Mutating an antibody Fv against Microcystis cytidine deaminase

The most distinctive residue of this site on Microcystis cytidine deaminase was a loop glutamine, surrounded by tyrosines from both antibody chains. A helix and a strand bearing aromatic side chains lay nearby. Nothing here was measured: all structures and binding effects were computational predictions.

Target: MTLSEQERQQLCDTAREVAKLSYSPYSRFRVGAAVLTDKKIYAGTNVENASYGLSLCAERATLAQIIAAGDREVRAIAIACIDGKNDISQLTPCGACRQWIAELAPQAEIIVCGTQQNYRFNLSDLLPFSFRF

Starting Fv, numbered sequentially along each chain: VH: DVQLQESGPSLVKPSQTLSLTCSVTGDSISYYGWSWIRKFPGNRLEYMGYVGYDGESDYNPSLKSRISITRDTSKNQYYLDLNSVTTEDTATYYCANGEFEYWGQGTLVTVSA VL: DIVLTQSPATLSVTPGNSVSLSCRASQSVNFILHWYQQKSHESPRLLIKYAKRLESGIPSRFSGSGSGTDFTLSINSVETEDFGMYFCQQPIKDPYTFGGGTKLEIK

Folding the sequences together gives this model.
């Protein structure tokens, strides 16, 4: 599925806007995600926990919403951190999020929203040998 | 389709400011970050800096003291100002989007007395 | 700054033969490395993103491999239209940098 640049910008703007609602008192990095399905755009934020292993990434929070809504056809996932710039290591999905994307949205374009550029990946760029049964 | 066109002087004297304009058509410049890159004699490419989708700029540290990149969204243009040029700034200057997918044709700027 | 070192500086090849162009990074760029072609009097053209992903409209004789610090652009059965400059580029860390280039020329 090919997105227009206007669609990518809309997703990135949505991710940046929702990031303002993030619960991130420990890292202070506010992260938002915007996920486009064939039906609509969903938005979510990271939710941190003092036990960092219990923290929920914005991508997973948003994918969970989509499943709960009965939606399945994910076209794109945009991720933005409004507290960091041009450090792709802080912007790309973590390993857990990559595995969730492999399970739930393997065909989606993954957009890491930056100030200079949007980094556009497909899943195989990030997780070439996903865990499968 | 996005198209970029550089414009500005082809000859600049040492110690002056090199000023170039990039005119963008086919899409709004507010959708992208926008960069300047230059190619020296001998084919070396140097990333100079960018202006982001948010209007904030960042620069190659090698140029930071004398470079400014700005934009005007109402004209769909962005600009390079390089202060205090020397003959070592002679190069072909390209504008490009932040992903370096769309490039202008390039404009040769010679710095000579 | 991440230094990208391309070798060889010049590569002479007879059309129909295959070649490999090297790009080595001074520190890991993971898989975040792009390849560009620039022919005389033209702007750079993006060939490959993220080490291996061939851009739309680029002939399948081009391919990329590598990760970390060592990357290769391969051209199977070079055609006359392939002669020109090839650059690698990293966008993982500011300032973004280009390699010094490899000139591919007719033997």
């Amino acid at each position: 599925m090919t997105l227009s640049e206007q669609e990518r910008q809309q997703l990135c703007d949505t991710a940046r806007e929702v990031a303002k609602l993030s619960y991130s008192p420990y890292s202070r990095f506010r992260v938002g995600a915007a996920v486009l399905t064939d039906k609509k755009i969903y938005a979510g934020t990271n939710v941190e926990n003092a036990s960092y292993g219990l923290s929920l990434c914005a991508e997973r929070a948003t994918l969970a919403q989509i499943i709960a809504a009965g939606d399945r056809e994910v076209r794109a996932i945009a991720i933005a951190c409004i507290d960091g710039k041009n450090d792709i290591s802080q912007l790309t999905p973590c390993g857990a999020c990559r595995q969730w994307i492999a399970e739930l949205a393997p065909q989606a374009e993954i957009i890491v929203c930056g100030t200079q550029q949007n980094y556009r990946f497909n899943l195989s760029d990030l997780l070439p040998f996903s865990f499968r049964f | 389709d996005v198209q970029l066109q550089e414009s500005g002087p082809s000859l600049v004297k040492p110690s002056q400011t090199l000023s170039l304009t990039c005119s963008v058509t086919g899409d709004s410049i507010s959708y992208y970050g926008w960069s300047w890159i230059r190619k020296f004699p001998g084919n070396r490419l140097e990333y100079m800096g960018y202006v982001g989708y948010d209007g904030e700029s960042d620069y190659n540290p090698s140029l930071k003291s004398r470079i400014s990149i700005t934009r005007d969204t109402s004209k769909n243009q962005y600009y390079l100002d390089l202060n205090s040029v020397t003959t070592e700034d002679t190069a072909t200057y390209y504008c490009a989007n932040g992903e370096f997918e769309y490039w202008g044709q390039g404009t040769l700027v010679t710095v000579s007395a | 700054d991440i230094v990208l070192t391309q070798s060889p500086a010049t590569l002479s090849v007879t059309p129909g033969n295959s070649v490999s162009l090297s790009c080595r990074a001074s520190q890991s760029v993971n898989f975040i490395l792009h390849w560009y072609q620039q022919k005389s009097h033209e702007s750079p053209r993006l060939l490959i993103k993220y080490a291996k992903r061939l851009e739309s409209g680029i002939p399948s004789r081009f391919s990329g491999s590598g990760s970390g610090t060592d990357f290769t652009l391969s051209i199977n059965s070079v055609e006359t239209e392939d002669f020109g400059m090839y650059f690698c580029q990293q966008p993982i860390k500011d300032p973004y940098t280009f390699g010094g280039g490899t000139k591919l020329e007719i033997k």

That glutamine was target Gln116. Below, antibody residues are marked heavy-chain or light-chain, and the rest belong to the target.

Trial 1 made light-chain D94N, and predicted association was disfavored relative to the running best, the starting Fv. This CDR-L3 aspartate had only grazed Asn86 and Gln116. The mutation removed a charge while keeping the shape, but the variant could not be placed reliably, and such faint contacts did not explain the loss.

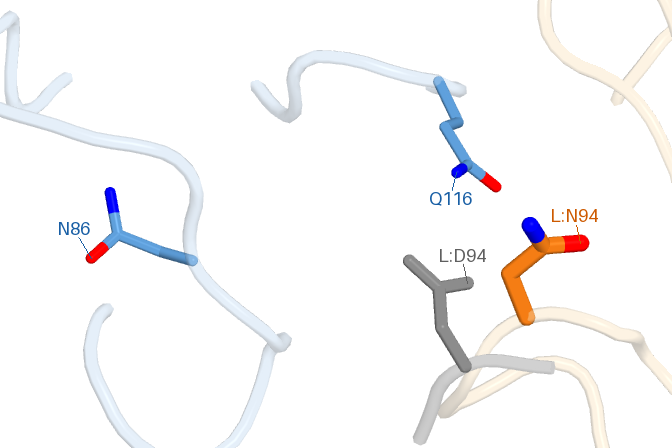
Light-chain D94N near target Asn86 and Gln116, with the old side chain gray, the new one orange and target residues blue. In every panel, a dashed line is a polar contact in that particular model; a bond that most other predictions lack is treated as absent in the text.

With heavy-chain D54F and E101M plus light-chain I92S in trial 2, predicted affinity fell sharply. Heavy-chain Asp54 had brushed Thr115, heavy-chain Glu101 had formed a salt bridge with Arg120, and light-chain Ile92 had packed against Ile88. No dependable pose emerged. Losing the charge pair or the hydrophobic contact could have hurt, but neither was tested alone.

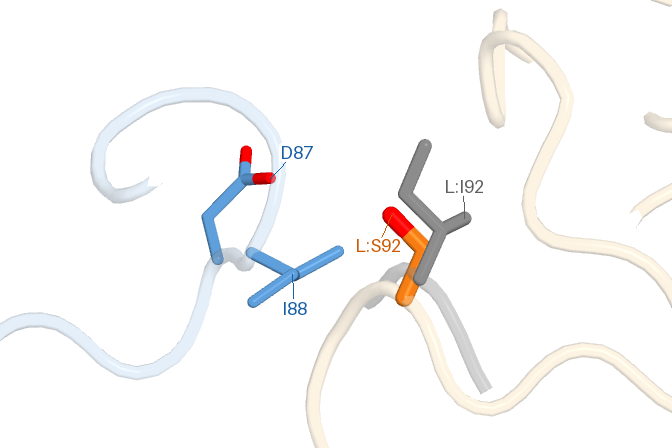
Light-chain I92S near target Asp87 and Ile88.

Trial 3 combined heavy-chain G33H and Y53D with light-chain Y96L, which I read as a large predicted loss for binding. Heavy-chain Gly33 and Tyr53 had made backbone hydrogen bonds to Gln116 and Thr115 respectively. That tyrosine had also packed against Thr115 and Arg16, hydrogen-bonding to the latter, while light-chain Tyr96 had hydrogen-bonded to Gln116 and Tyr119. The new pose was uncertain, perhaps because so much changed around one target loop.

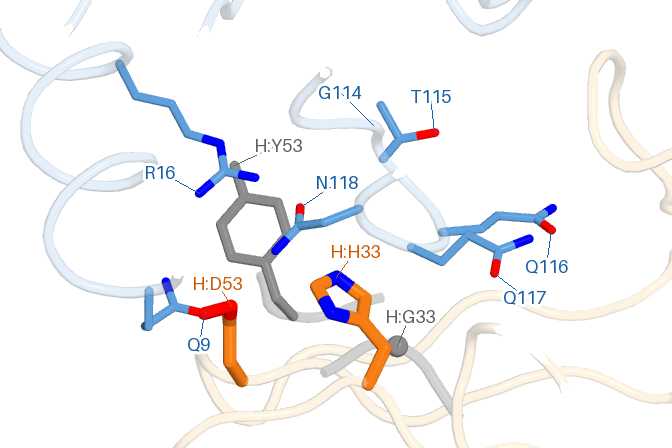
Heavy-chain Y53D and G33H near target Arg16, Thr115 and Gln116.

For the binder carrying heavy-chain E56Q and G98L and light-chain R53M in trial 4, modelled association was strongly disfavored. Heavy-chain Glu56 had hardly reached Lys85, and the heavy-chain Gly98 backbone had hydrogen-bonded to Gln117. Light-chain Arg53 had paired with Asp125 and hydrogen-bonded to the Arg120 backbone, jobs a methionine side chain cannot do. The variant found no convincing placement.

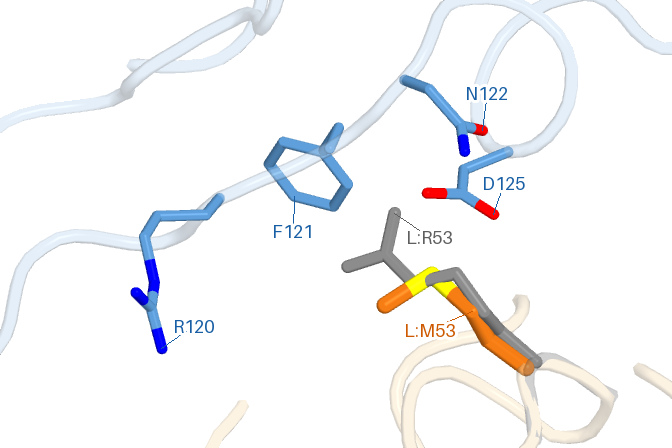
Light-chain R53M near target Arg120 and Asp125, with the variant laid onto the earlier design's pose.

With heavy-chain Y50N and F100Q plus light-chain I32D in trial 5, computed affinity dropped steeply. Heavy-chain Tyr50 had hydrogen-bonded to Asn86 and Thr115 and lain against Thr115 and Gln116. Heavy-chain Phe100 had skimmed Gln116, and light-chain Ile32 had rested on Phe121. Trading packing surfaces for polar groups probably cost something, though the unresolved pose left the blame unassigned.

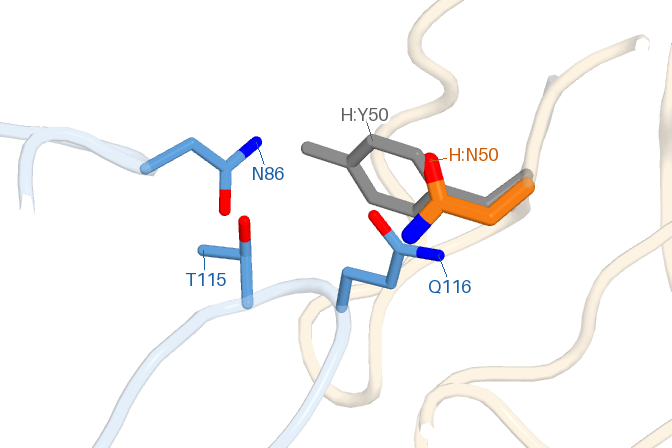
Heavy-chain Y50N near target Asn86, Thr115 and Gln116, with the variant laid onto the earlier design's pose.

Trial 6 took heavy-chain G98L alone, and the way I see it, that was a large loss for predicted binding. This mutation was therefore enough to account for trial 4. No trustworthy pose remained, but I suspect leucine either crowded the approach to Gln117 or disturbed a CDR-H3 conformation that needed glycine.

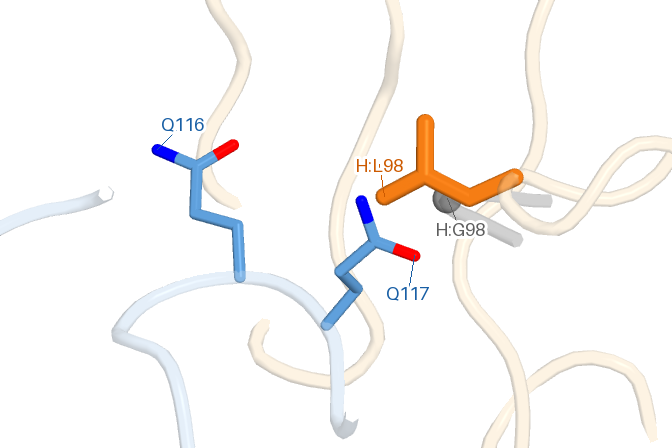
Heavy-chain G98L near target Gln116 and Gln117.

For heavy-chain G33Y and Y53S with light-chain Y50W in trial 7, predicted association was far less favorable than for the running best. Both heavy-chain positions had gripped the Thr115–Gln116 backbone, and light-chain Tyr50 had packed on Phe121 and hydrogen-bonded to the Arg120 backbone. The new contacts could not be established. Added bulk at the glycine and a lost ring in CDR-H2 were both plausible causes.

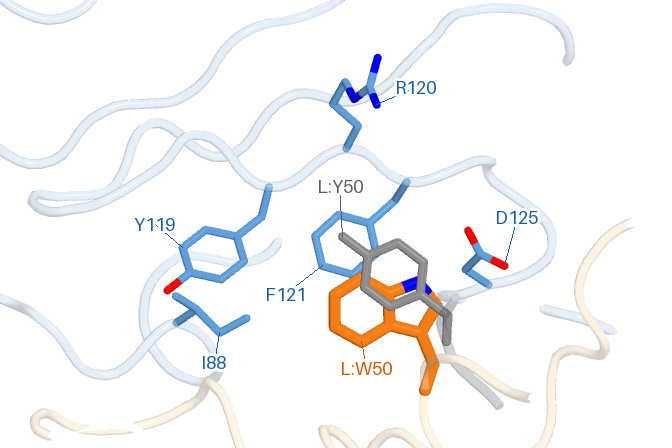
Light-chain Y50W near target Tyr119, Arg120 and Phe121.

With light-chain P91W in trial 8, expected affinity fell a long way. The proline's backbone had hydrogen-bonded to Tyr119. Tryptophan is much larger and lacks proline's backbone constraint, so it may have reshaped CDR-L3, although the model settled on no firm pose.

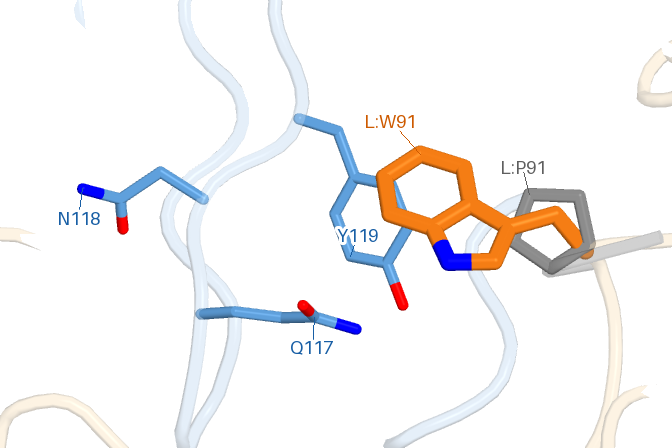
Light-chain P91W near target Gln117, Asn118 and Tyr119.

Trial 9 isolated light-chain Y50W, which I count as a plain loss for modelled binding. It was milder than trial 7, suggesting the heavy-chain mutations had added damage there. The placement was again doubtful. Tryptophan stayed aromatic but lacked the hydroxyl that presumably reached the Arg120 backbone.

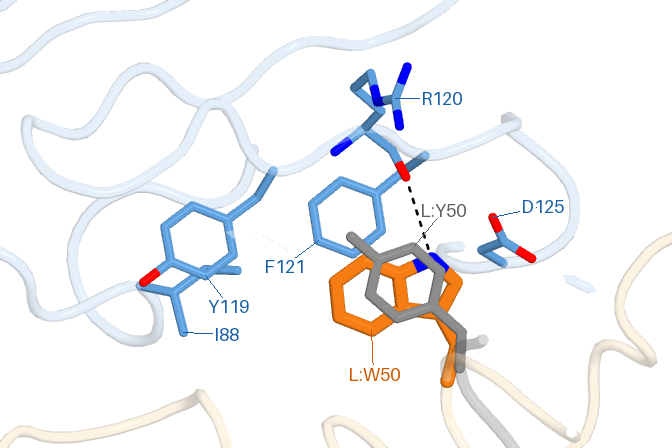
Light-chain Y50W near target Arg120, Phe121 and Asp125.

For the binder carrying heavy-chain Y53E in trial 10, computed association was heavily disfavored. Glutamate might in principle have paired with Arg16, yet no credible pose appeared. Aspartate and serine here had also belonged to much poorer variants, so I infer that the ring's packing against Arg16 and Thr115 mattered.

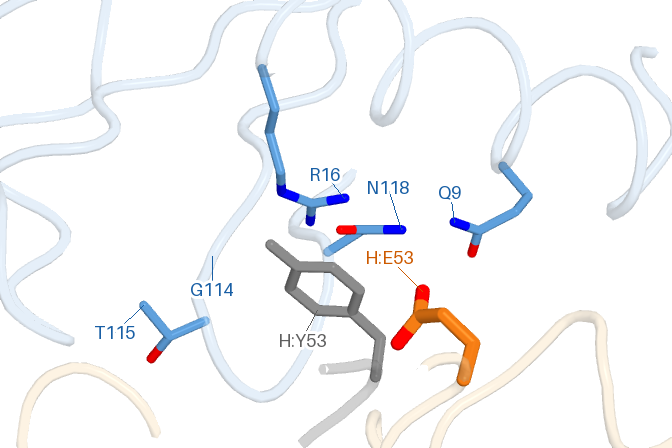
Heavy-chain Y53E near target Arg16 and Thr115.

With heavy-chain D27K in trial 11, predicted affinity rose greatly, making this the running best. The CDR-H1 aspartate had sat just within reach of Glu5 on the target helix, and lysine formed a salt bridge with it. Heavy-chain Tyr31 gained a backbone hydrogen bond to Gln9 and left Gln6, while heavy-chain Tyr32 shifted its packing from Glu5 to Gln9. Turning like charges into a pair apparently outweighed losing the heavy-chain Gly33 bond to Gln116.

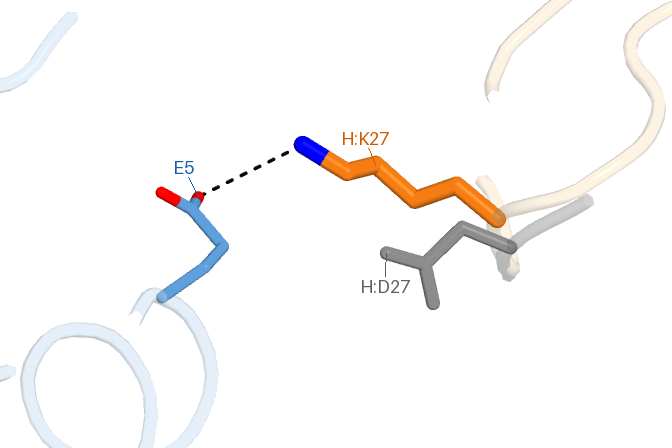
Heavy-chain D27K near target Glu5, with the old binder laid onto the new pose.

Trial 12 added light-chain I32L, to my eye a non-event for predicted binding, and it was not kept. Leucine packed on Tyr119 where isoleucine had packed on Phe121, seemingly an even trade of aromatic partners. Elsewhere, heavy-chain Tyr31 picked up contact with Asp13, and light-chain Asp94 lost contact with Asn86.

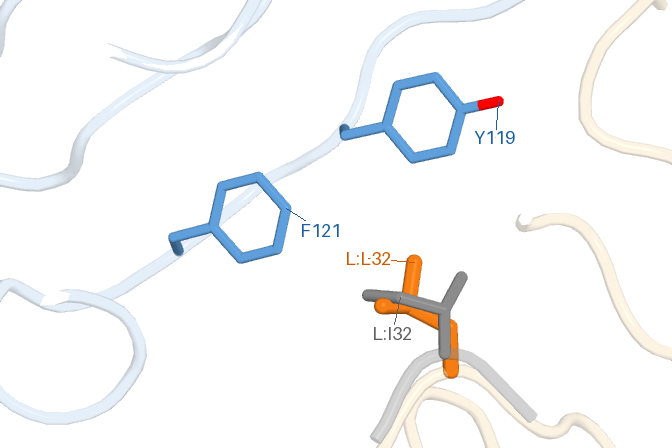
Light-chain I32L near target Tyr119 and Phe121.

For the binder carrying heavy-chain Y31H in trial 13, modelled association was favored over the running best, which it replaced. Tyrosine had engaged Gln9 through packing and its backbone. Histidine kept that packing, packed against and hydrogen-bonded to Asp13, and made its backbone bond to Arg16 instead. The smaller, polar ring probably suited this polar helix face better.

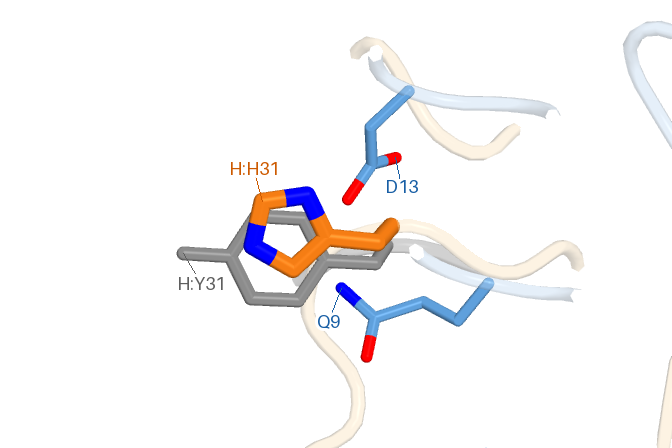
Heavy-chain Y31H near target Gln9 and Asp13.

With heavy-chain S28D and D58G plus light-chain I32L in trial 14, predicted affinity rose, and all three were kept. Neither heavy-chain position held a steady target contact before or after. The leucine now reached both Tyr119 and Phe121, while light-chain Pro91 stopped packing on Tyr119. Since I32L alone had been neutral on an earlier background, I could not credit any single mutation.

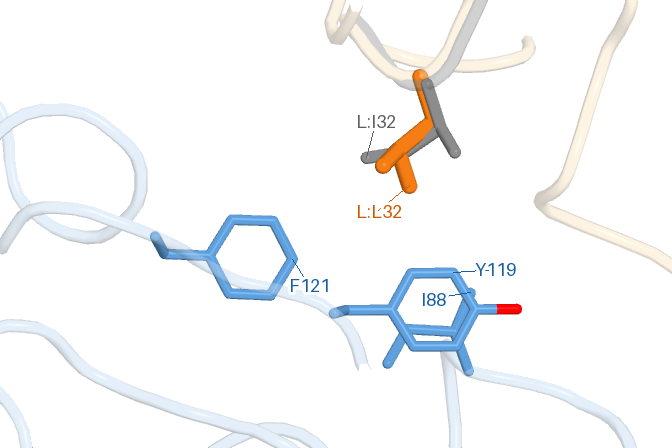
Light-chain I32L near target Ile88, Tyr119 and Phe121.

That design was the overall best, predicted to bind far better than the start, with a confidently modelled interface. It carried heavy-chain D27K, S28D, Y31H and D58G and light-chain I32L.

Final Fv: VH: DVQLQESGPSLVKPSQTLSLTCSVTGKDISHYGWSWIRKFPGNRLEYMGYVGYDGESGYNPSLKSRISITRDTSKNQYYLDLNSVTTEDTATYYCANGEFEYWGQGTLVTVSA VL: DIVLTQSPATLSVTPGNSVSLSCRASQSVNFLLHWYQQKSHESPRLLIKYAKRLESGIPSRFSGSGSGTDFTLSINSVETEDFGMYFCQQPIKDPYTFGGGTKLEIK

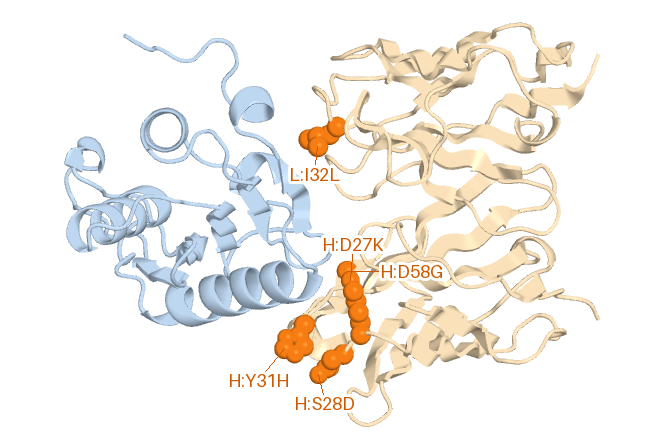
The whole final complex, with the target pale blue, the binder pale orange and side chains that differ from the start as orange spheres.

Along the target helix, the predictions favored a positive side chain at heavy-chain 27 facing Glu5, histidine at heavy-chain 31 facing Asp13, and tyrosine at heavy-chain 53 against Arg16 and Thr115. Around Gln116, they favored glycine at heavy-chain 98 within a surround of tyrosines at heavy-chain 47 and 50 and light-chain 96. Along Tyr119 to Phe121, the favored design had light-chain Pro91 and Tyr50 for hydrogen bonds and light-chain Phe31 and Leu32 for hydrophobic packing, with light-chain Arg53 pairing with Asp125 nearby. The predictions argued against an acid facing Glu5, extra bulk at heavy-chain 98 or light-chain 50 and 91, trading the heavy-chain Tyr53 ring for a charge, and neutralizing light-chain Asp94, which hydrogen-bonded to Asn86 in the final model.